Scientist: The target is a Fis family transcriptional regulator from Pseudidiomarina atlantica.

Target sequence: MANKNQYVGSSVDDLLKETGELAEVNAVALKRVIAWKIEQKMNAEHLSKTKMAALMRTSRSALDRLLDPTNTSVTLHTLDNAARALGKSLRIELA

Starting minibinder sequence: SVLLRSLDDDGLVEIEMVSPDGRTYRAILQPRPNGGPPTLDDILFALKFALAILEVLRERAERRGDRRRARNIQALIREAEAVIRRLERRIAAQ

In silico complex, binder last:
């Protein structure tokens, strides 16, 4: 199948800079949206942080860091585990 | 403007966001590992992700002192929030 999602090119320097910046933006944005959804699930199902961390197969402290809006340092592994616990699969492209 | 569409039958959701200065941002998500059409909850997740991208970009523009870009991104944020509110009402009515 042909690639239909072509990004509109800029100069080579602009593309390289934007690709690096967008990757960082994606990581922060992904953390924020996953944190929001986990809080929604905990509230809807009356789950404690301890129960939620068990569902994610992670520690309570890792969950606390994920949920902390001031913390931008989260591993890809933690984000993937959280997404799977939410029934989501993550595939992100930025043009 | 904010445009939402489902891409083909592989379950991808694309959100295209074009700021007043013409810069284009796209968020493409595959919410289901096995494919199939996205649910309203999947679309909400994708929209929330698109909103979070815009918020991070606005914050970065503000830190750089680029007030024009921040204002243009804020306009997109308001559009995305309006779409999200309508979708949340629809989900709550189910």

Colleague: All the structures and binding outcomes here are computer predictions, with none measured experimentally.

Scientist: What happens with E to S at position 59 of the binder?

Colleague: Predicted affinity decreases. E59, on the binder's first helix, forms a salt bridge with the target's R32. Serine is uncharged and much shorter, so it probably cannot replace that pairing. The model finds no reliable placement for this candidate, and the starting sequence remains the best design so far.

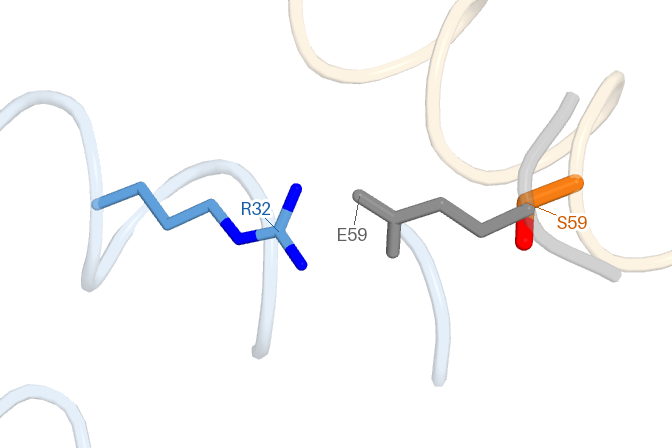
E to S at position 59 beside the target's R32, with the old side chain in gray, the new one in orange and target residues in blue. Here and below, any dashes link polar atoms that lie close in one sampled model; a bond that most other predictions lack is treated as absent in the text.

Scientist: And L to V at position 44, on the same helix?

Colleague: That is expected to reduce affinity, so L44 stays. The leucine only grazes the target's W36, and with valine the binding arrangement becomes uncertain. So light a contact doesn't explain the result well, though valine's branching near the backbone generally suits a helix less.

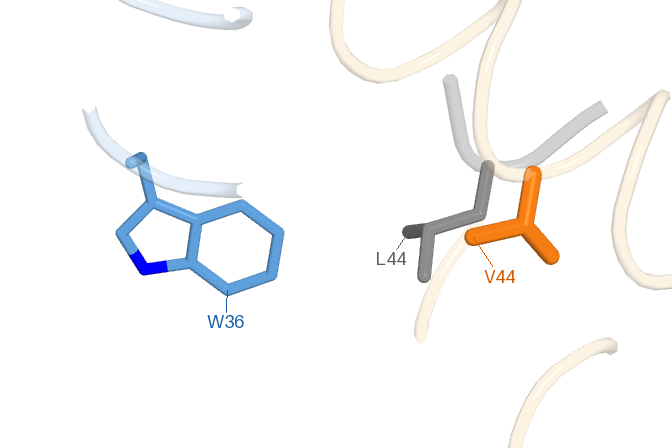
L to V at position 44, shown with the target's W36.

Scientist: How does K to R at position 48 compare?

Colleague: Predicted affinity is about the same. The binder's lysine lies against the target's W36, and arginine does too. Both offer a long chain ending in a positive charge, which suits an aromatic ring and may make them interchangeable here. With no gain, the design keeps K48.

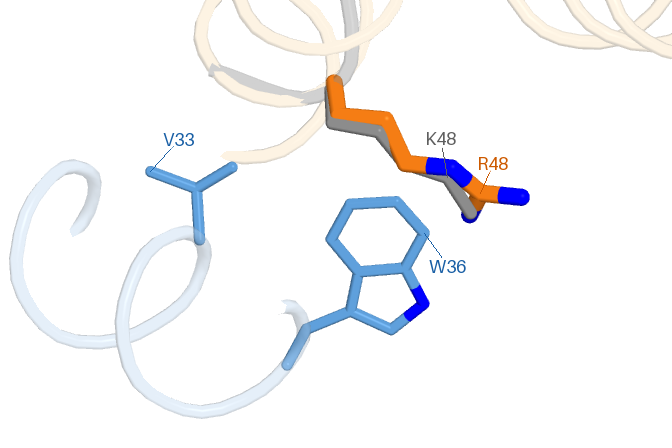
K to R at position 48, with the target's V33 and W36.

Scientist: What about D to N at position 41?

Colleague: This candidate ranks lower and is set aside. D41, early in the binder's first helix, makes salt bridges with the target's K37 and K88. Asparagine has nearly the same shape without the charge, and the model can no longer dock the binder with confidence. That suggests the charge is what counts.

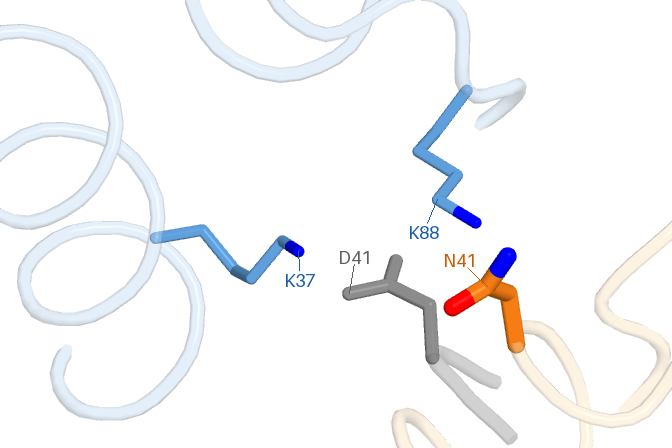
D to N at position 41, near the target's K37 and K88.

Scientist: Suppose the mutation is R to E at position 60.

Colleague: The binder becomes less likely to bind, by the model, so R60 is retained. That helix residue forms a salt bridge with the target's E24 and rests against its V25. Glutamate would bring a negative charge toward another negative charge, a plausible reason why no dependable complex emerges.

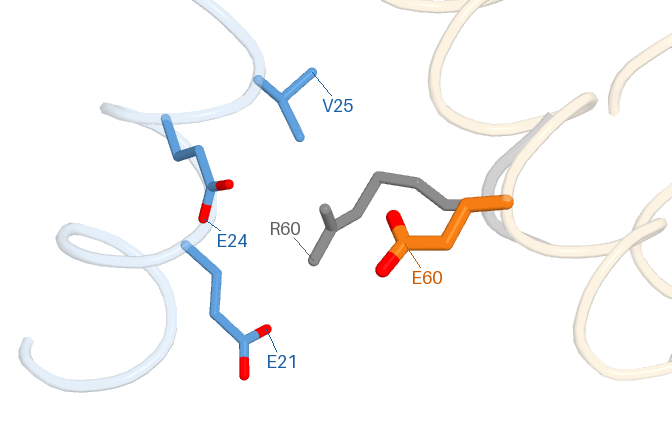
R to E at position 60, alongside the target's E21, E24 and V25.

Scientist: What does F to W at position 45 do?

Colleague: Predicted affinity is lower. From the binder's helix, F45 nestles among the target's V33, K88 and L90. Tryptophan is also aromatic, but its double ring may be too bulky for that space. The candidate's position on the target is left unresolved, and phenylalanine stays.

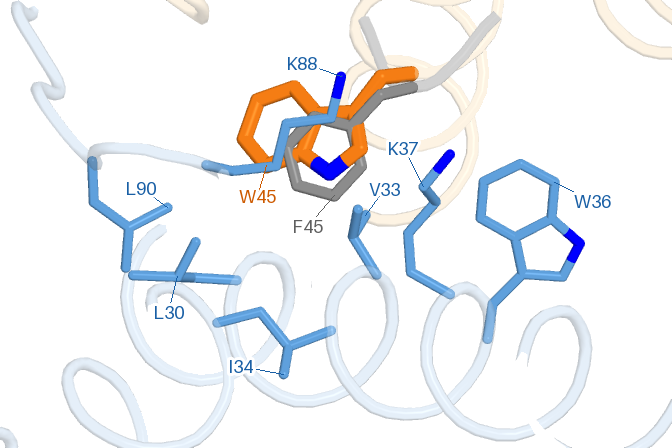
F to W at position 45, among target residues including V33, W36, K37, K88 and L90.

Scientist: Back at position 41, what about D to Q?

Colleague: The mutation is expected to reduce affinity and is not kept. Glutamine reaches farther than aspartate but cannot form its salt bridges with the target's K37 and K88, and there is no trustworthy structure for the pair. Two neutral amides of different lengths now point to a need for negative charge here.

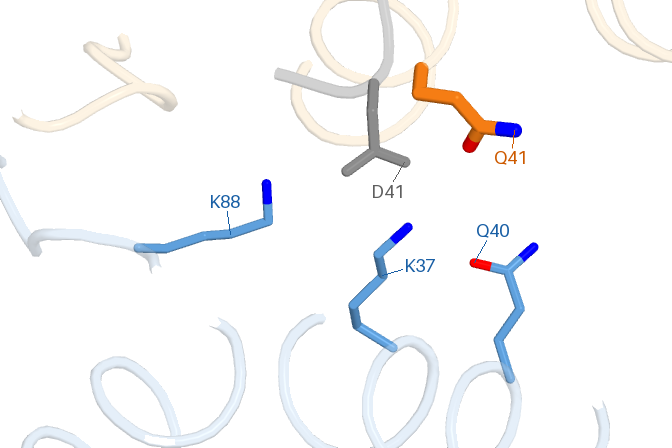
D to Q at position 41, with the target's K37, Q40 and K88.

Scientist: And R to F at position 60?

Colleague: It ranks lower, with no well-defined binding mode. Phenylalanine could in principle cover the target's V25, but it cannot pair with the target's E24 as arginine does. Together with the glutamate result, this suggests the site prefers a positive charge. The starting sequence is still the best design so far.

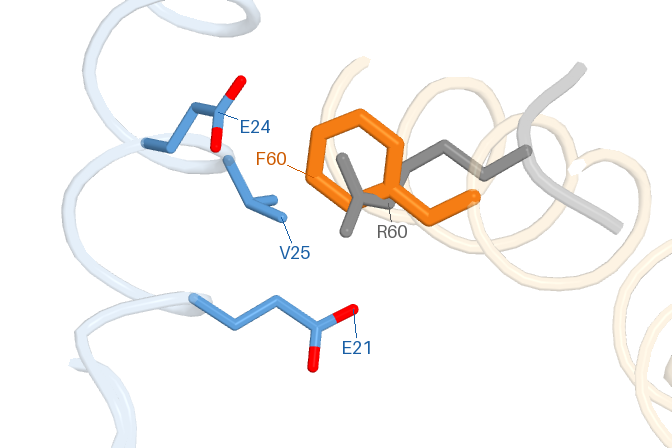
R to F at position 60, shown with the target's E21, E24 and V25.

Scientist: How about L to I at position 57?

Colleague: Predicted affinity is essentially unchanged. Either side chain extends from the binder's helix to the target's V25. They are equally large and similarly hydrophobic, and this contact seems tolerant of their different branching. L57 remains.

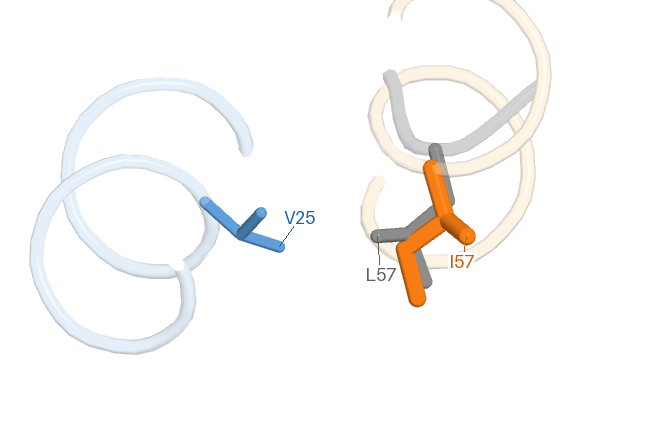
L to I at position 57, next to the target's V25.

Scientist: What comes of Q to E at position 30?

Colleague: Predicted affinity increases greatly. Q30, on the binder's third strand, only brushes the target's S89, L90 and R91. E30 forms a salt bridge with the target's R91 and a backbone hydrogen bond with its S89.

The binder also shifts. Its T24 gains a backbone hydrogen bond and close contact with the target's A95, and its Y25 meets the target's L94. Meanwhile, binder R26 loses contact with target A95, and binder R60 with target V25. The new charge pair may help align the two strands edge to edge. This candidate becomes the best design so far.

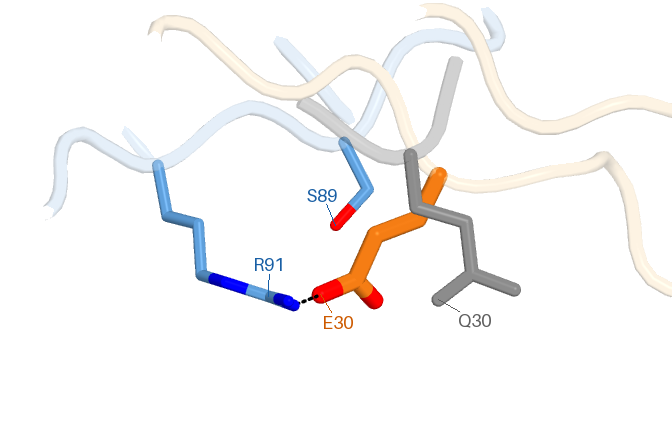
Q to E at position 30, with the target's S89 and R91.

Scientist: Building on that, what about R to L at position 23 together with F to G at position 49?

Colleague: Predicted affinity is far lower, and neither mutation is kept. R23, on the binder's third strand, forms a salt bridge with the target's E18. F49, on the helix, contacts the target's A29, L30, V33, L90 and R91. The mutations remove a charge and a large hydrophobic ring, and the model cannot settle on a complex. This candidate cannot tell us how much each loss matters.

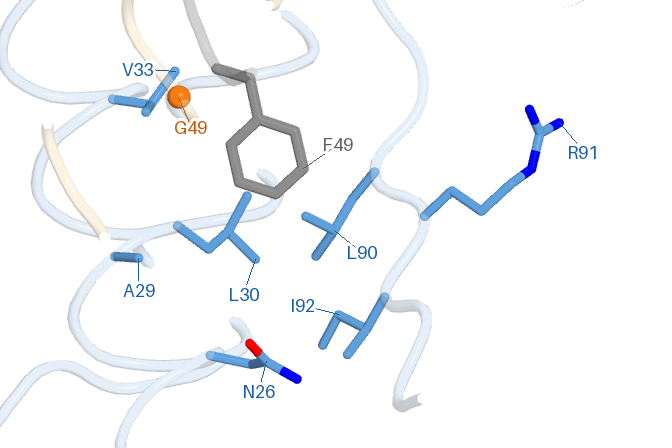
F to G at position 49, among target residues including A29, L30, V33, L90 and R91.

Scientist: What about I to L at position 53?

Colleague: Predicted affinity decreases, so I53 stays. In the binder's helix, isoleucine touches the target's A29 and I92, whereas leucine touches V25 and I92. Binder R60 regains contact with target V25, and binder R32 moves away from the like charge of target K88. Those changes look harmless or helpful, so the contacts offer no clear explanation, though isoleucine may fit better against the target's A29.

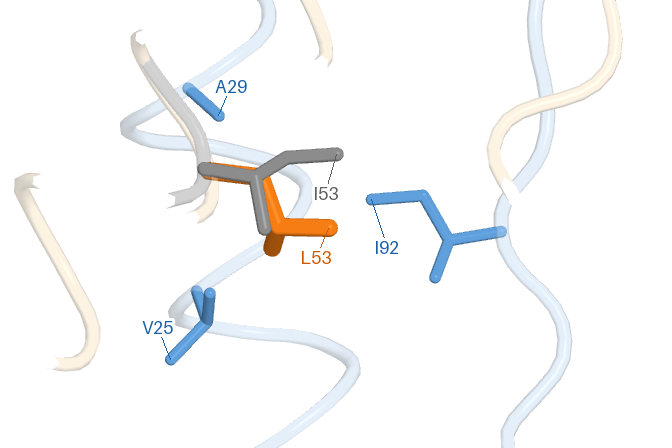
I to L at position 53, with the target's V25, A29 and I92.

Scientist: And R to N at position 23, on its own?

Colleague: This candidate ranks far lower and is dropped. Asparagine is short and neutral, so it cannot reproduce arginine's salt bridge with the target's E18, and the binder's placement becomes unreliable. Replacing R23 can evidently be costly by itself, so the earlier double mutation cannot simply be blamed on glycine at position 49.

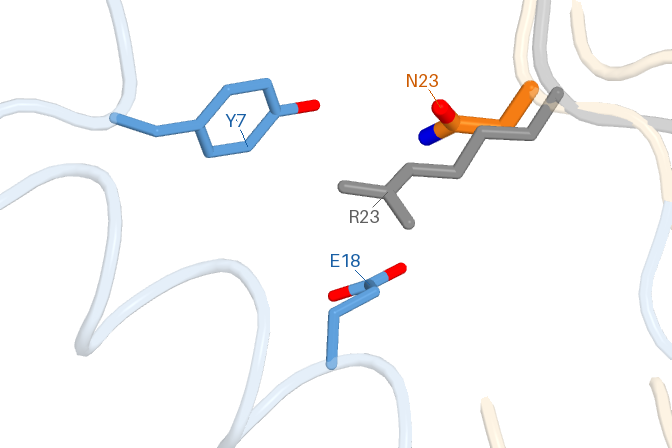
R to N at position 23, near the target's Y7 and E18.

Scientist: What if F to Q at position 45 is combined with F to V at position 49?

Colleague: The binder is much less likely to bind, by the model. In the best design so far, F45 contacts the target's V33, W36, K37, K88 and L90, while F49 contacts its A29, L30, V33, L90 and R91. A polar glutamine and a small valine would probably leave this largely hydrophobic surface poorly covered. No convincing complex is predicted, and the two effects cannot be separated. Both rings stay.

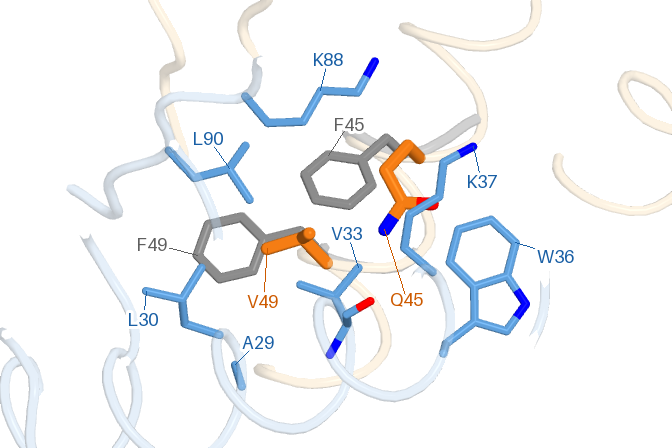
F to Q at position 45 and F to V at position 49, laid onto the earlier design's pose, with target residues including V33, W36, K88 and L90.

Scientist: How does K to L at position 48 fare?

Colleague: Predicted affinity decreases sharply, and the model is unsure where the binder sits. Leucine could offer the target's W36 a hydrophobic surface, but lacks the reach and positive charge that lysine and arginine share. One or both of those features probably matter, and K48 is retained.

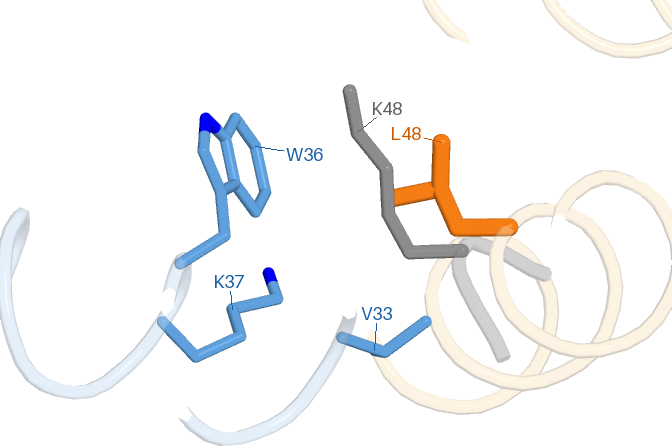
K to L at position 48, beside the target's V33, W36 and K37.

Scientist: What about F to Y at position 49?

Colleague: That is expected to enhance affinity. Tyrosine preserves phenylalanine's contacts with the target's A29, L30, V33, L90 and R91. It adds hydrogen bonds to the target's N26 and to the backbone of its R91 and I92, while binder R60 regains contact with target V25. The likely advantage is a hydroxyl that finds polar partners without sacrificing the ring's fit. The candidate carrying E30 and Y49 is now the best design so far.

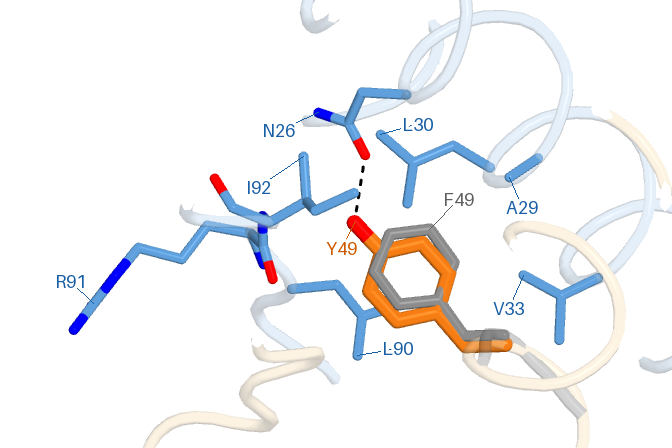
F to Y at position 49, with target residues including N26, V33, L90, R91 and I92.

Scientist: And T to S at position 24 along with E to Q at position 30?

Colleague: Predicted affinity is much lower, so both are discarded. Binder T24 touches the target's A95 and makes a backbone hydrogen bond with it, whereas S24 has no lasting contact. Binder Q30 keeps the backbone bond to target S89 but loses the salt bridge with target R91.

The binder shifts, bringing its P33 against the target's K88 and S89. Its Y25 leaves target L94, and its R26 and I28 lose backbone bonds to target E93 and R91, respectively. The strand pairing seems to come partly undone. That fits the earlier benefit of glutamate, although serine may contribute too.

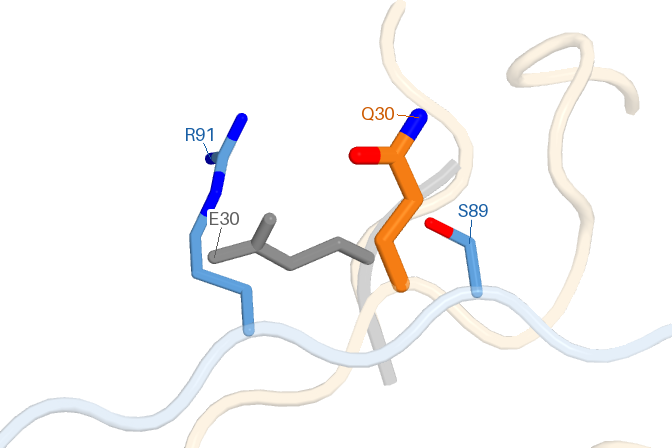
E to Q at position 30, shown with the target's S89 and R91.

Scientist: What about L to K at position 12 with T to A at position 24?

Colleague: Predicted affinity increases substantially, and both mutations are carried forward. L12, on the binder's second strand, has no persistent target contact, while K12 sits near the target's R91, a like charge that would normally be unfavorable. Binder A24 keeps threonine's backbone bond and contact with target A95.

Elsewhere, binder R26 regains contact with target A95, and binder R32 gains a backbone hydrogen bond with target G87. Binder D41 loses its salt bridge to target K88, and binder Y49 its contact with target A29. Better backbone pairing may help, but the contacts don't clearly account for so large a gain, and neither mutation can be credited alone.

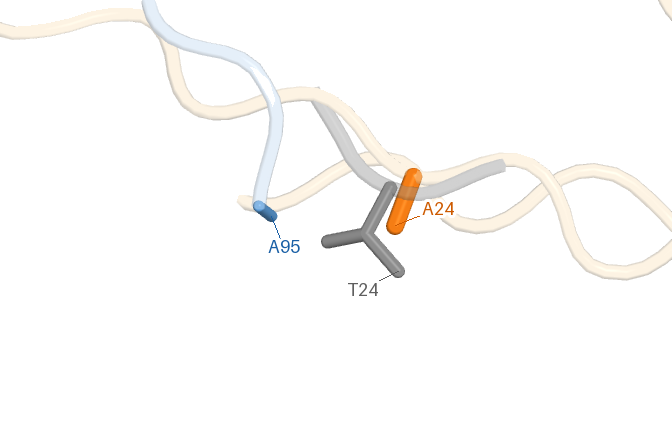
T to A at position 24, next to the target's A95.

Scientist: Which design comes out best overall?

Colleague: That last candidate, whose predicted affinity is far higher than the start's and whose interface is modelled with confidence. It carries L to K at position 12, T to A at position 24, Q to E at position 30 and F to Y at position 49.

Final sequence: SVLLRSLDDDGKVEIEMVSPDGRAYRAILEPRPNGGPPTLDDILFALKYALAILEVLRERAERRGDRRRARNIQALIREAEAVIRRLERRIAAQ

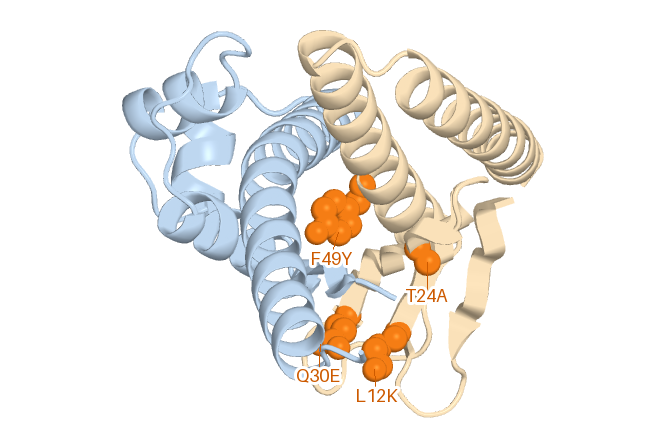
The whole final complex, with the target in pale blue, the binder in pale orange and side chains that differ from the start as orange spheres.

Scientist: So what does this target want from a binder?

Colleague: The predictions favor a strand and a helix working together. The binder's strand uses backbone hydrogen bonds at positions 24, 26, 28 and 30 to pair with the target's A95, E93, R91 and S89. Glutamate at position 30 adds a salt bridge to target R91. Alanine at position 24 is favored together with lysine at position 12.

On the binder's helix, the predictions favor phenylalanine at position 45 and tyrosine at position 49 over the target's V33 and L90, with the tyrosine also making hydrogen bonds. Isoleucine is preferred at position 53, while position 57 accepts leucine or isoleucine. Position 48 wants lysine or arginine against target W36. Around this core, binder D41 and D42 pair with target K37 and K88, binder E59 with target R32, and binder R60 with target E24.

The predictions argue against removing the charges at binder positions 30, 41, 48, 59 and 60, or replacing R23, although its salt bridge is not among the final design's contacts. They also disfavor valine at position 44, tryptophan at position 45 and giving up both aromatic rings at positions 45 and 49.